# Nanobody mutations against a nematode protein

The target is an NR LBD domain-containing protein from Meloidogyne enterolobii.

Target sequence: MHAFNDLDDIFLKGPILFEEIISSNFNIFRLLDNFSPNPIPITFDKLKSRETSTENEGKFNNRYHKYLLVDRLLCVGIAKSMPVFEKLTLSDQIAHLRQICRLFTSFTNTYLAWELGSETWTRKDFVMPALGFKNNSEYAHDEELLNWADYSFTKSVVHFKRVALTSVEFALLIAIIFTKSDAEGMSPEGKELLYNESVKYTNILLRYNQRRLGLIEGAQRLDECFRLINRSIENEYTFRSIVSHQLKYYSLGVLYYFKCPDFFNKILEKTD

Starting nanobody, numbered sequentially like the target: EVQLVESGGGLVQAGGSLRLSCVASGITNISGFMAWYRQPPGNERDWVATILITDTVYADSVKGRFTVSRDNAKNTLYLQMNSLEPEDTATYYCWDILRDIWGQGTLVTVSS

Predicted starting complex, target first:
Amino acid sequence: MHAFNDLDDIFLKGPILFEEIISSNFNIFRLLDNFSPNPIPITFDKLKSRETSTENEGKFNNRYHKYLLVDRLLCVGIAKSMPVFEKLTLSDQIAHLRQICRLFTSFTNTYLAWELGSETWTRKDFVMPALGFKNNSEYAHDEELLNWADYSFTKSVVHFKRVALTSVEFALLIAIIFTKSDAEGMSPEGKELLYNESVKYTNILLRYNQRRLGLIEGAQRLDECFRLINRSIENEYTFRSIVSHQLKYYSLGVLYYFKCPDFFNKILEKTD
Amino acid sequence: EVQLVESGGGLVQAGGSLRLSCVASGITNISGFMAWYRQPPGNERDWVATILITDTVYADSVKGRFTVSRDNAKNTLYLQMNSLEPEDTATYYCWDILRDIWGQGTLVTVSS
């Protein structure tokens, strides 16, 4: 609701660098009073009247970019709240954020779909990216794009349905994602700091699962939780193919009319 | 950065034994959270064992027959497989859970 109006300054004032966001007092969590924690239910007619995603046009639009920006700002806010993050150099902070922002999007959108009882990525306003690609006449004959969308947005949810994470497991896996120690371009010292922190969260997750399920089943459950992260990494790789395909259509229009922050574009860049 | 390379797979008769090795390359000490998985032909990866900081937990299907050990000096994780059966035929993978590194796998074929 009000969060979109408060975010317009970021879109309009761009470009914003990783250095600027990390160093600033900006914190998306201070906008919580402007967020609706339970958004007003959107009727089918309101959904049809919106230009919100690739669902209706098969193209990104300014509303979709605002949702992606919110995800990125959430990642920065979560990372800054973690004690280990302040121990990293600025260069390590940027390398780390580039990796985890992409993984966070894949992991949380898939979890949200399962939590909502949906079989495909579904935002709280009920926009379904897979349906948007399938129903768009411009892409209806592009089998490769439709396969990527099915893999990224739909088949990914099957694994989350099977595992059925508890809310505690989800929260701990987010902490584990934010302490991943394998980002390209990180110093060995930064990687060690993140690794040691991830051990702490992993032990907490293990104890939680073993208390609930017993020693054997709890250990197997730990592995299953981590395999969801692995599957989200694979999913994110496929998602970048969709983004690369879509950027050919959007490169002049969307970026020209709505300046995107520099850190947003750096997260979208392909790693070679 | 840790790389994992499995070896020791091959063809063995039912009732036989094999020892698989997973060598971690890289300079740092190997972490405590490791796992062995196996992928039978045409199937998904199945859990074999999880190596915790102080203990190792095995799948029921391999308990008593398979044993994990670690040689820190050689930066190597071992899987000793005894009393092999044809259903143990699979590609075996080691996994560094926290670094999210999988080896390429080593094929074990158990003939009747």
């Amino acid at each position: 609701m009000h969060a979109f109006n408060d975010l317009d300054d970021i879109f309009l004032k761009g470009p914003i660098l990783f250095e600027e966001i990390i160093s600033s007092n900006f914190n998306i969590f201070r906008l919580l009073d402007n967020f609706s924690p339970n958004p007003i239910p959107i009727t089918f007619d309101k959904l049809k009247s919106r230009e919100t995603s690739t669902e209706n046009e098969g193209k990104f639009n300014n509303r979709y970019h605002k949702y992606l920006l919110v995800d990125r700002l959430l990642c920065v806010g979560i990372a800054k709240s973690m004690p280990v993050f302040e121990k990293l150099t600025l260069s390590d902070q940027i390398a780390h954020l580039r990796q985890i922002c992409r993984l966070f999007t894949s992991f949380t959108n898939t979890y949200l779909a399962w939590e909502l009882g949906s079989e495909t990525w579904t935002r709280k306003d009920f926009v379904m990216p897979a349906l948007g690609f399938k129903n768009n006449s411009e892409y209806a004959h592009d089998e490769e794009l439709l396969n990527w969308a099915d893999y990224s947005f739909t088949k990914s949810v099957v694994h989350f349905k099977r595992v059925a994470l508890t809310s505690v497991e989800f929260a701990l896996l987010i902490a584990i994602i934010f302490t991943k120690s394998d980002a390209e371009g990180m110093s060995p010292e930064g990687k060690e700091l993140l690794y040691n922190e991830s051990v702490k969260y992993t032990n907490i997750l293990l104890r939680y699962n073993q208390r609930r399920l017993g020693l054997i089943e709890g250990a197997q459950r730990l592995d299953e939780c981590f395999r969801l992260i692995n599957r989200s990494i694979e999913n994110e790789y496929t998602f970048r193919s969709i983004v690369s395909h879509q950027l050919k259509y959007y490169s002049l229009g969307v970026l020209y009319y709505f300046k995107c922050p520099d850190f947003f574009n750096k997260i979208l860049e392909k790693t070679d | 950065e840790v790389q994992l390379v499995e070896s020791g797979g091959g063809l063995v008769q039912a009732g036989g034994s094999l020892r698989l090795s997973c060598v971690a390359s890289g300079i740092t000490n190997i972490s405590g959270f490791m796992a062995w998985y196996r992928q039978p032909p045409g199937n998904e990866r199945d859990w074999v064992a999880t190596i915790l900081i102080t203990d190792t937990v095995y799948a029921d299907s391999v308990k008593g027959r398979f044993t994990v050990s670690r040689d820190n000096a050689k930066n190597t994780l071992y899987l000793q497989m005894n009393s092999l059966e044809p259903e143990d035929t699979a590609t075996y993978y080691c996994w560094d859970i926290l670094r999210d590194i999988w080896g390429q796998g080593t094929l074990v074929t158990v003939s009747s």

Every structure and outcome here is a model's prediction rather than an experimental measurement.

## I30L/Y58S

Problem: The binder's I30, in CDR1, has no stable target contact, and its Y58, in CDR2, grazes target I216. Does I30L/Y58S reduce affinity?

Solution: Yes, predicted affinity falls, so the starting design remains the running best. Contacts at both positions are essentially unchanged and leave the drop unexplained.

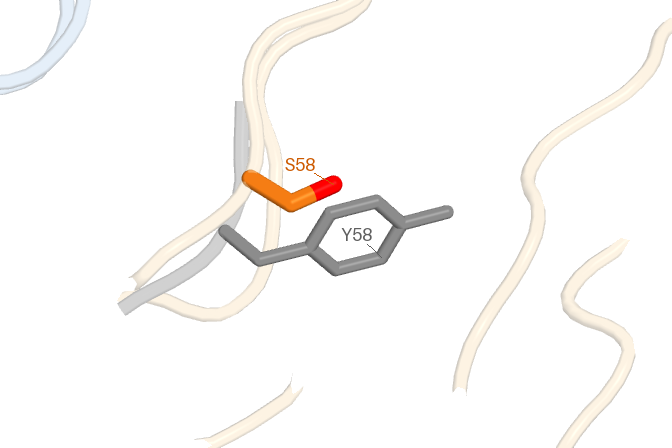
Y58S, with no target residue near enough to draw; close-ups show old side chains in grey, new ones in orange and target residues in blue. Throughout, dashed lines are the polar contacts of just the one model drawn; the text counts only contacts that most of the models share.

## L52R/L98Y

Problem: In CDR2, L52 rests against target L206, while CDR3's L98 meets target Y195, V199, T202 and F226. Does L52R/L98Y favour binding or disfavour it?

Solution: It strongly disfavours predicted binding and is dropped. The model cannot place this variant reliably. Charge beside a leucine or crowding at position 98 could be responsible.

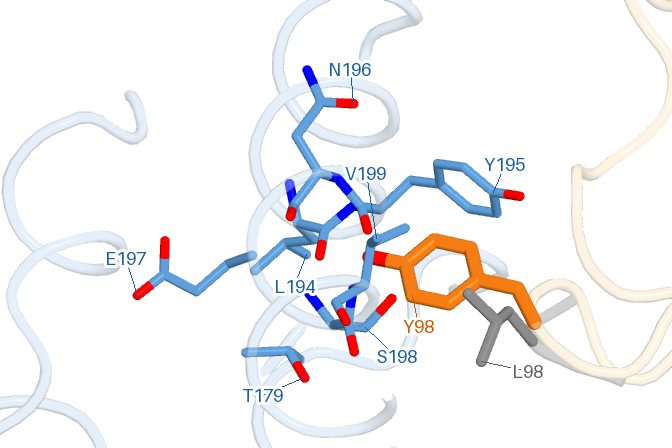
L98Y overlaid on the earlier pose, near target Y195, S198 and V199.

## F33L/V57G

Problem: CDR1's F33 contacts target T202 and L222, and CDR2's V57 contacts target I216 and A219. Should we worry that F33L/V57G might wreck binding?

Solution: Yes, binding is predicted to worsen sharply, and the pair is discarded. No dependable pose emerges. Both mutations remove hydrophobic surface, so either could be the cause.

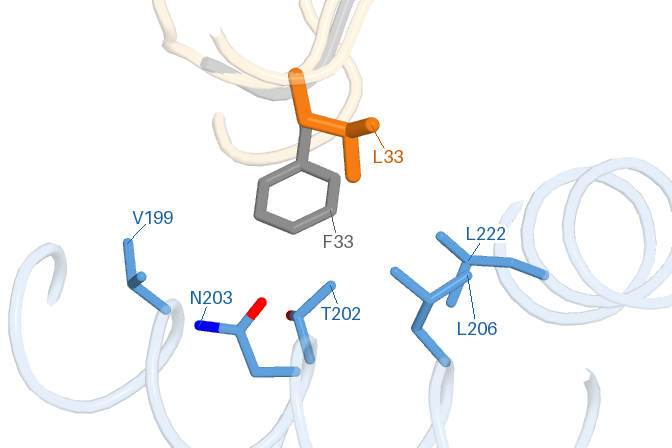
F33L overlaid on the earlier pose, near target T202, L206 and L222.

## V57Y/R99V

Problem: The binder's V57 sits against target I216 and A219, and CDR3's R99 against target Y195. Does V57Y/R99V reduce affinity?

Solution: Yes, predicted affinity drops steeply, and the running best stands. With the binding pose uncertain, contacts cannot tell us which mutation matters.

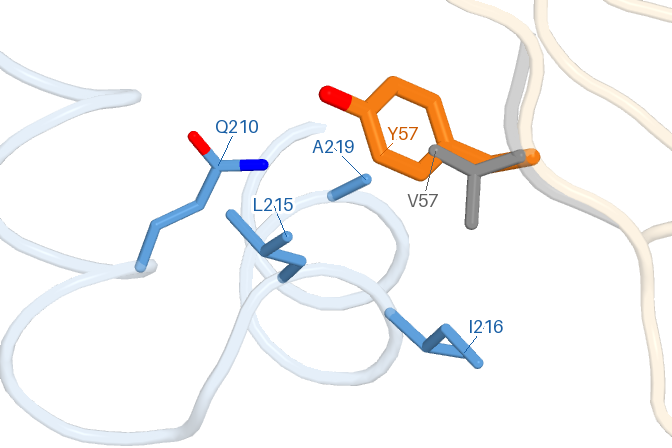
V57Y overlaid on the earlier pose, near target Q210, L215, I216 and A219.

## D100S

Problem: CDR3's D100 hydrogen-bonds to target N230. Does D100S favour binding or disfavour it?

Solution: It favours predicted binding and becomes the running best. Serine lightly brushes target K180, I229, N230 and I233. A carboxylate may be an awkward neighbour for those isoleucines, despite its hydrogen bond.

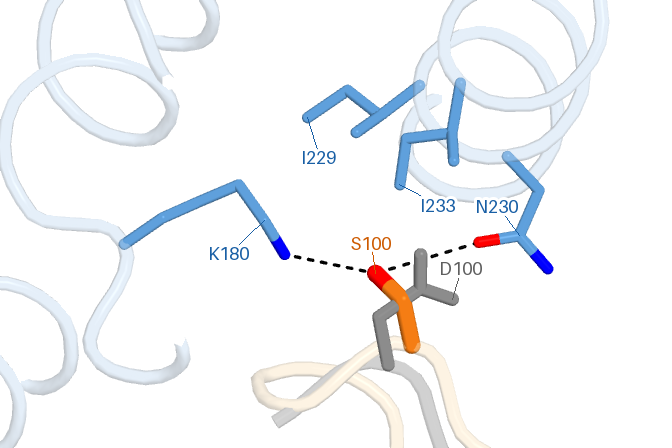
D100S beside target K180, I229, N230 and I233.

## V57Y

Problem: The binder's V57 lies against target I216 and A219. Should we worry about V57Y on its own?

Solution: No, it should enhance binding, and it is carried forward. Tyrosine keeps both contacts, adds target L215 and hydrogen-bonds to target Q210. A ring with a polar tip seems to suit this hydrophobic patch and its polar rim. That casts suspicion on R99V in the earlier pair, although that variant also lacked D100S.

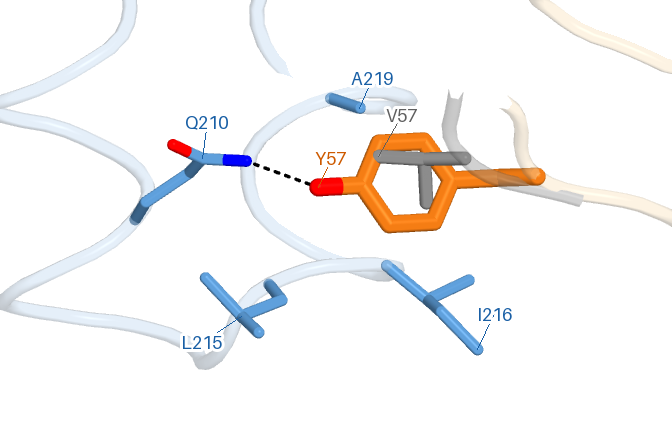
V57Y beside target Q210, L215, I216 and A219.

## I53F

Problem: CDR2's I53 only skims target V199 and N203. Does I53F reduce affinity?

Solution: Yes, predicted affinity falls sharply, so I53 stays. Phenylalanine settles against target V199, but the binder's Y37 loses packing against target D223, and a hydrogen bond to D223 shifts from binder W95 to T50. The larger ring may nudge the whole interface.

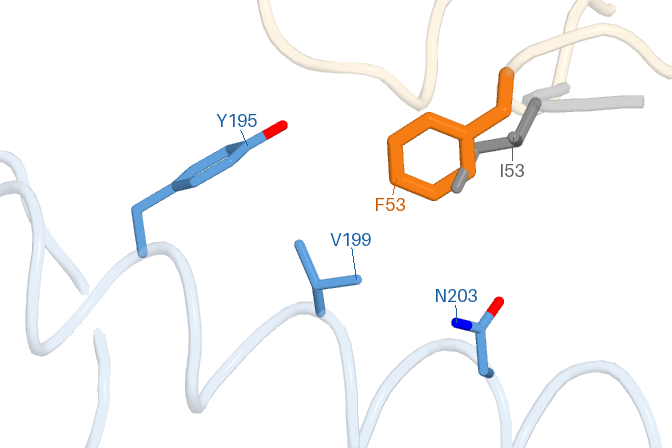
I53F beside target Y195, V199 and N203.

## S100R/I101V

Problem: In the running best, S100 contacts target I229 and N230, with a backbone hydrogen bond to N230. Its CDR3 neighbour I101 grazes N230. Does S100R/I101V favour binding or disfavour it?

Solution: It heavily disfavours predicted binding and is set aside. The model finds no convincing pose. Arginine near target K180 could cause repulsion, though I101V may contribute.

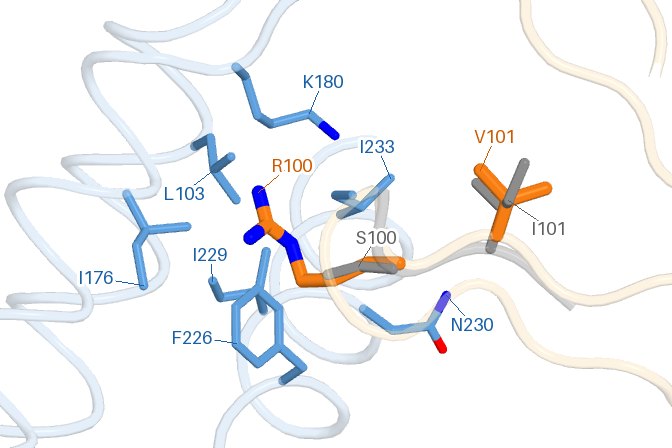
S100R/I101V overlaid on the earlier pose, near target K180, I229, N230 and I233.

## S100N

Problem: The binder's S100 nestles against target I229 and N230, bonding to N230 through its backbone. Is S100N cause for worry?

Solution: Yes, binding is predicted to be much worse, so serine stays. Asparagine hydrogen-bonds to target N230 but loses I229, while the binder's W95 loses its bond to target D223 and its contact with N230. Like aspartate, it may be too polar for this pocket.

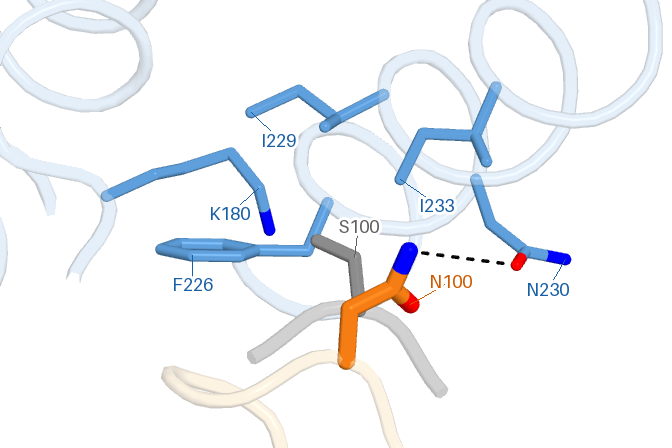
S100N beside target K180, F226, I229, N230 and I233.

## I30L/L52A

Problem: The binder's I30 has no lasting target contact, while its L52 leans on target L206. Does I30L/L52A reduce affinity?

Solution: No, it raises predicted affinity, and both mutations join the running best. L30 just reaches target Y195, and A52 only brushes L206. The binder's F33 gains contacts with target N203 and L222, while W95, I97 and L98 lose some of theirs. A smaller residue 52 may let F33 settle, but neither mutation is tested alone.

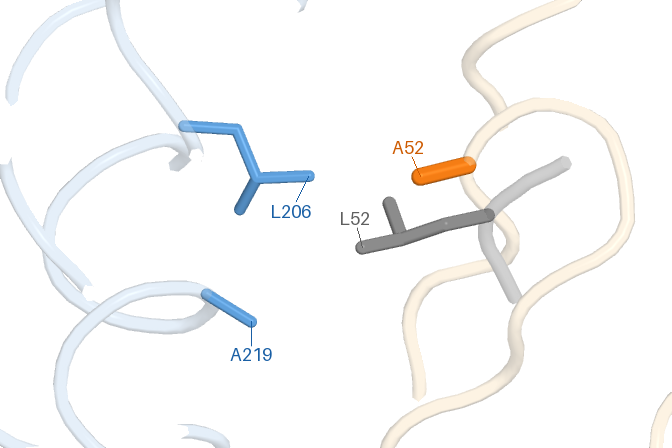
L52A beside target L206 and A219.

## R99K

Problem: The binder's R99 now makes only glancing contact with target K180, D182 and Y195. Does R99K favour binding or disfavour it?

Solution: Neither, the prediction suggests, so R99 stays. Lysine forms a backbone hydrogen bond to target K180. Both side chains are long and positive, which may make them interchangeable here.

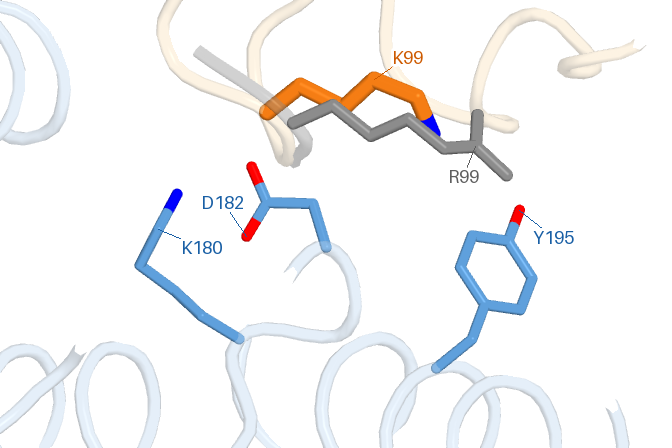
R99K beside target K180, D182 and Y195.

## T28L

Problem: CDR1's T28 makes no consistent contact with the target. Might T28L wreck binding?

Solution: No, it seems to leave predicted binding alone, and it is not kept. Leucine finds no stable partner either, probably because this position lies outside the interface.

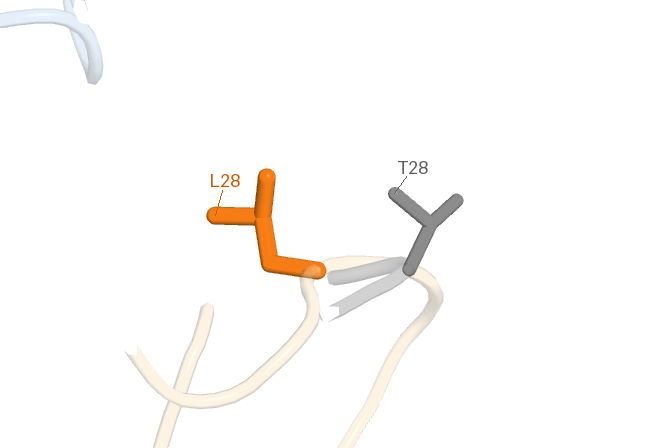
T28L with the old binder overlaid on the new pose and no target residue near enough to draw.

## F33M/L98M

Problem: The binder's F33 contacts target V199, T202, N203 and L222, and its L98 contacts target Y195, T202 and F226. Does F33M/L98M reduce affinity?

Solution: Yes, predicted affinity plunges, and the running best holds. M33 trades target V199 and N203 for L206, and M98 trades F226 for S198 and V199. The binder's Y37 and W95 both lose packing against target D223. Flexible methionines may define the fit less well, though their effects cannot be separated.

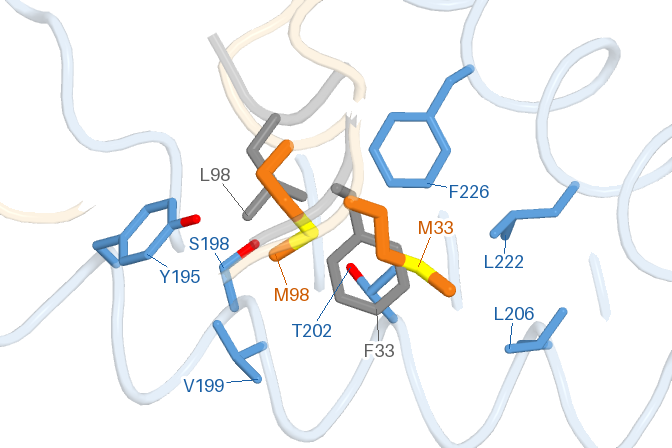
F33M/L98M among target Y195, V199, T202, L222 and F226.

## G32K/S100Y

Problem: CDR1's G32 makes a backbone hydrogen bond to target Y195, and the binder's S100 now hydrogen-bonds to target K180. Does G32K/S100Y favour binding or disfavour it?

Solution: It favours predicted binding, giving a new running best. K32 keeps the backbone bond and adds contact with target V199. Y100 spreads across target K180, F226, I229, N230 and I233, with a backbone bond to N230. Its ring plausibly fills hydrophobic space that serine leaves open, but either mutation could supply the gain.

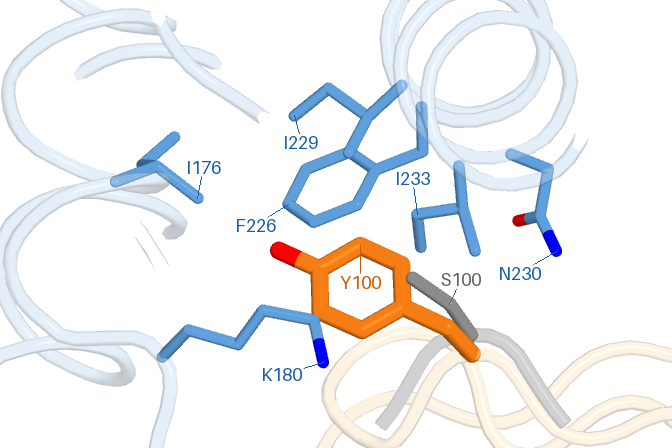
S100Y among target I176, K180, F226, I229, N230 and I233.

## W95F

Problem: CDR3's W95 lies against target D223, F226 and R227. Should W95F worry us?

Solution: Yes, binding is predicted to worsen, so tryptophan stays. Phenylalanine holds no stable target contact, and the binder's Y100 loses its backbone bond to target N230. The smaller ring probably cannot span the gap.

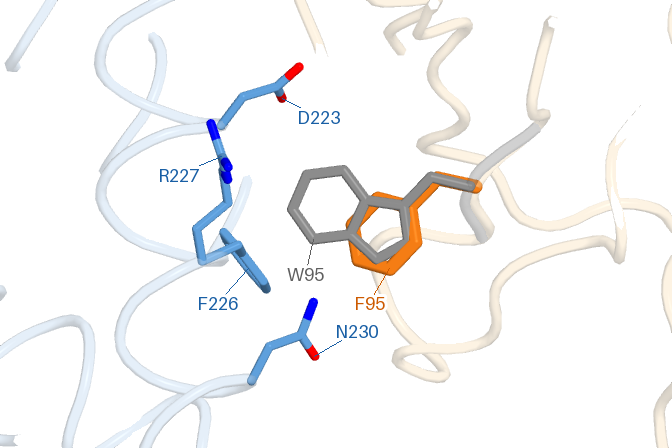
W95F beside target D223, F226, R227 and N230.

## Y57I

Problem: The binder's Y57 hydrogen-bonds to target Q210 and covers L215, I216 and A219. Does Y57I reduce affinity?

Solution: Yes, it lowers predicted affinity and is not adopted. Isoleucine retains only target I216 and A219, just like the original valine. This suggests that tyrosine's reach and hydroxyl are what help.

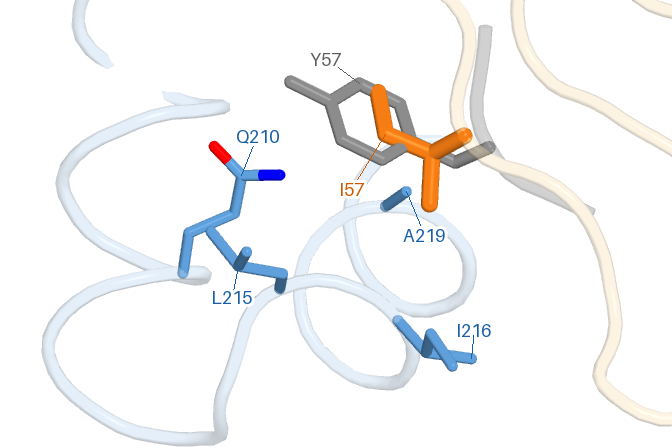
Y57I beside target Q210, L215, I216 and A219.

## Y100R

Problem: The binder's Y100 contacts target K180, F226, I229, N230 and I233. Does Y100R favour binding or disfavour it?

Solution: It strongly disfavours predicted binding, so tyrosine stays. Arginine loses target I233 and brings its positive charge close to K180, making repulsion a likely factor. The binder's W47 and T50 also lose hydrogen bonds to target D223.

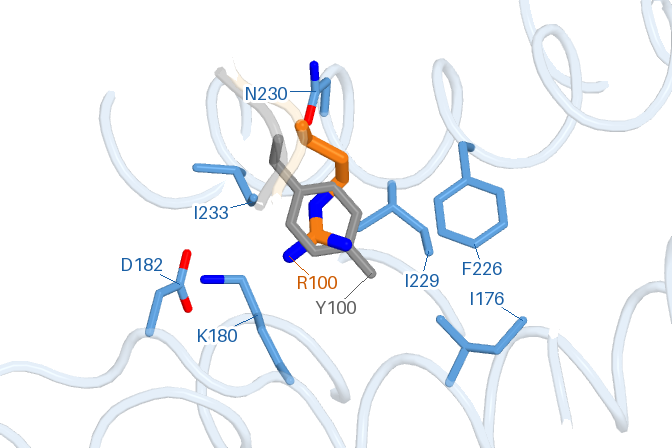
Y100R among target K180, F226, I229, N230 and I233.

## What the target wants

The best design carries I30L/G32K/L52A/V57Y/D100Y. It is predicted to bind far better than the start, with a confidently modelled interface.

Final sequence: EVQLVESGGGLVQAGGSLRLSCVASGITNLSKFMAWYRQPPGNERDWVATIAITDTYYADSVKGRFTVSRDNAKNTLYLQMNSLEPEDTATYYCWDILRYIWGQGTLVTVSS

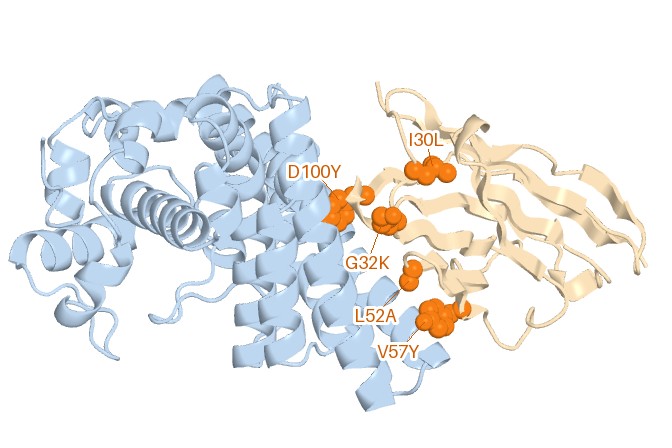
The final complex, with the target pale blue, the binder pale orange and side chains that differ from the start as orange spheres.

The predictions favour large aromatics at three binder positions: tyrosine at 57 to reach target Q210 and cover L215, I216 and A219; tryptophan at 95 against target D223, F226 and R227; and tyrosine at 100 between target K180 and I233.

They also favour retaining the binder's F33 and L98 against the helical surface around target V199 and T202, although these are only ever mutated in pairs. The binder's framework residues Y37 and W47, with CDR2's T50, supply hydrogen bonds to target D223 and look worth preserving, though none is mutated. L30, K32 and A52 belong to successful pairs, without individual proof.

On the binder, the predictions argue against smaller side chains at 57 and 95, phenylalanine at 53, and aspartate, asparagine or arginine at 100.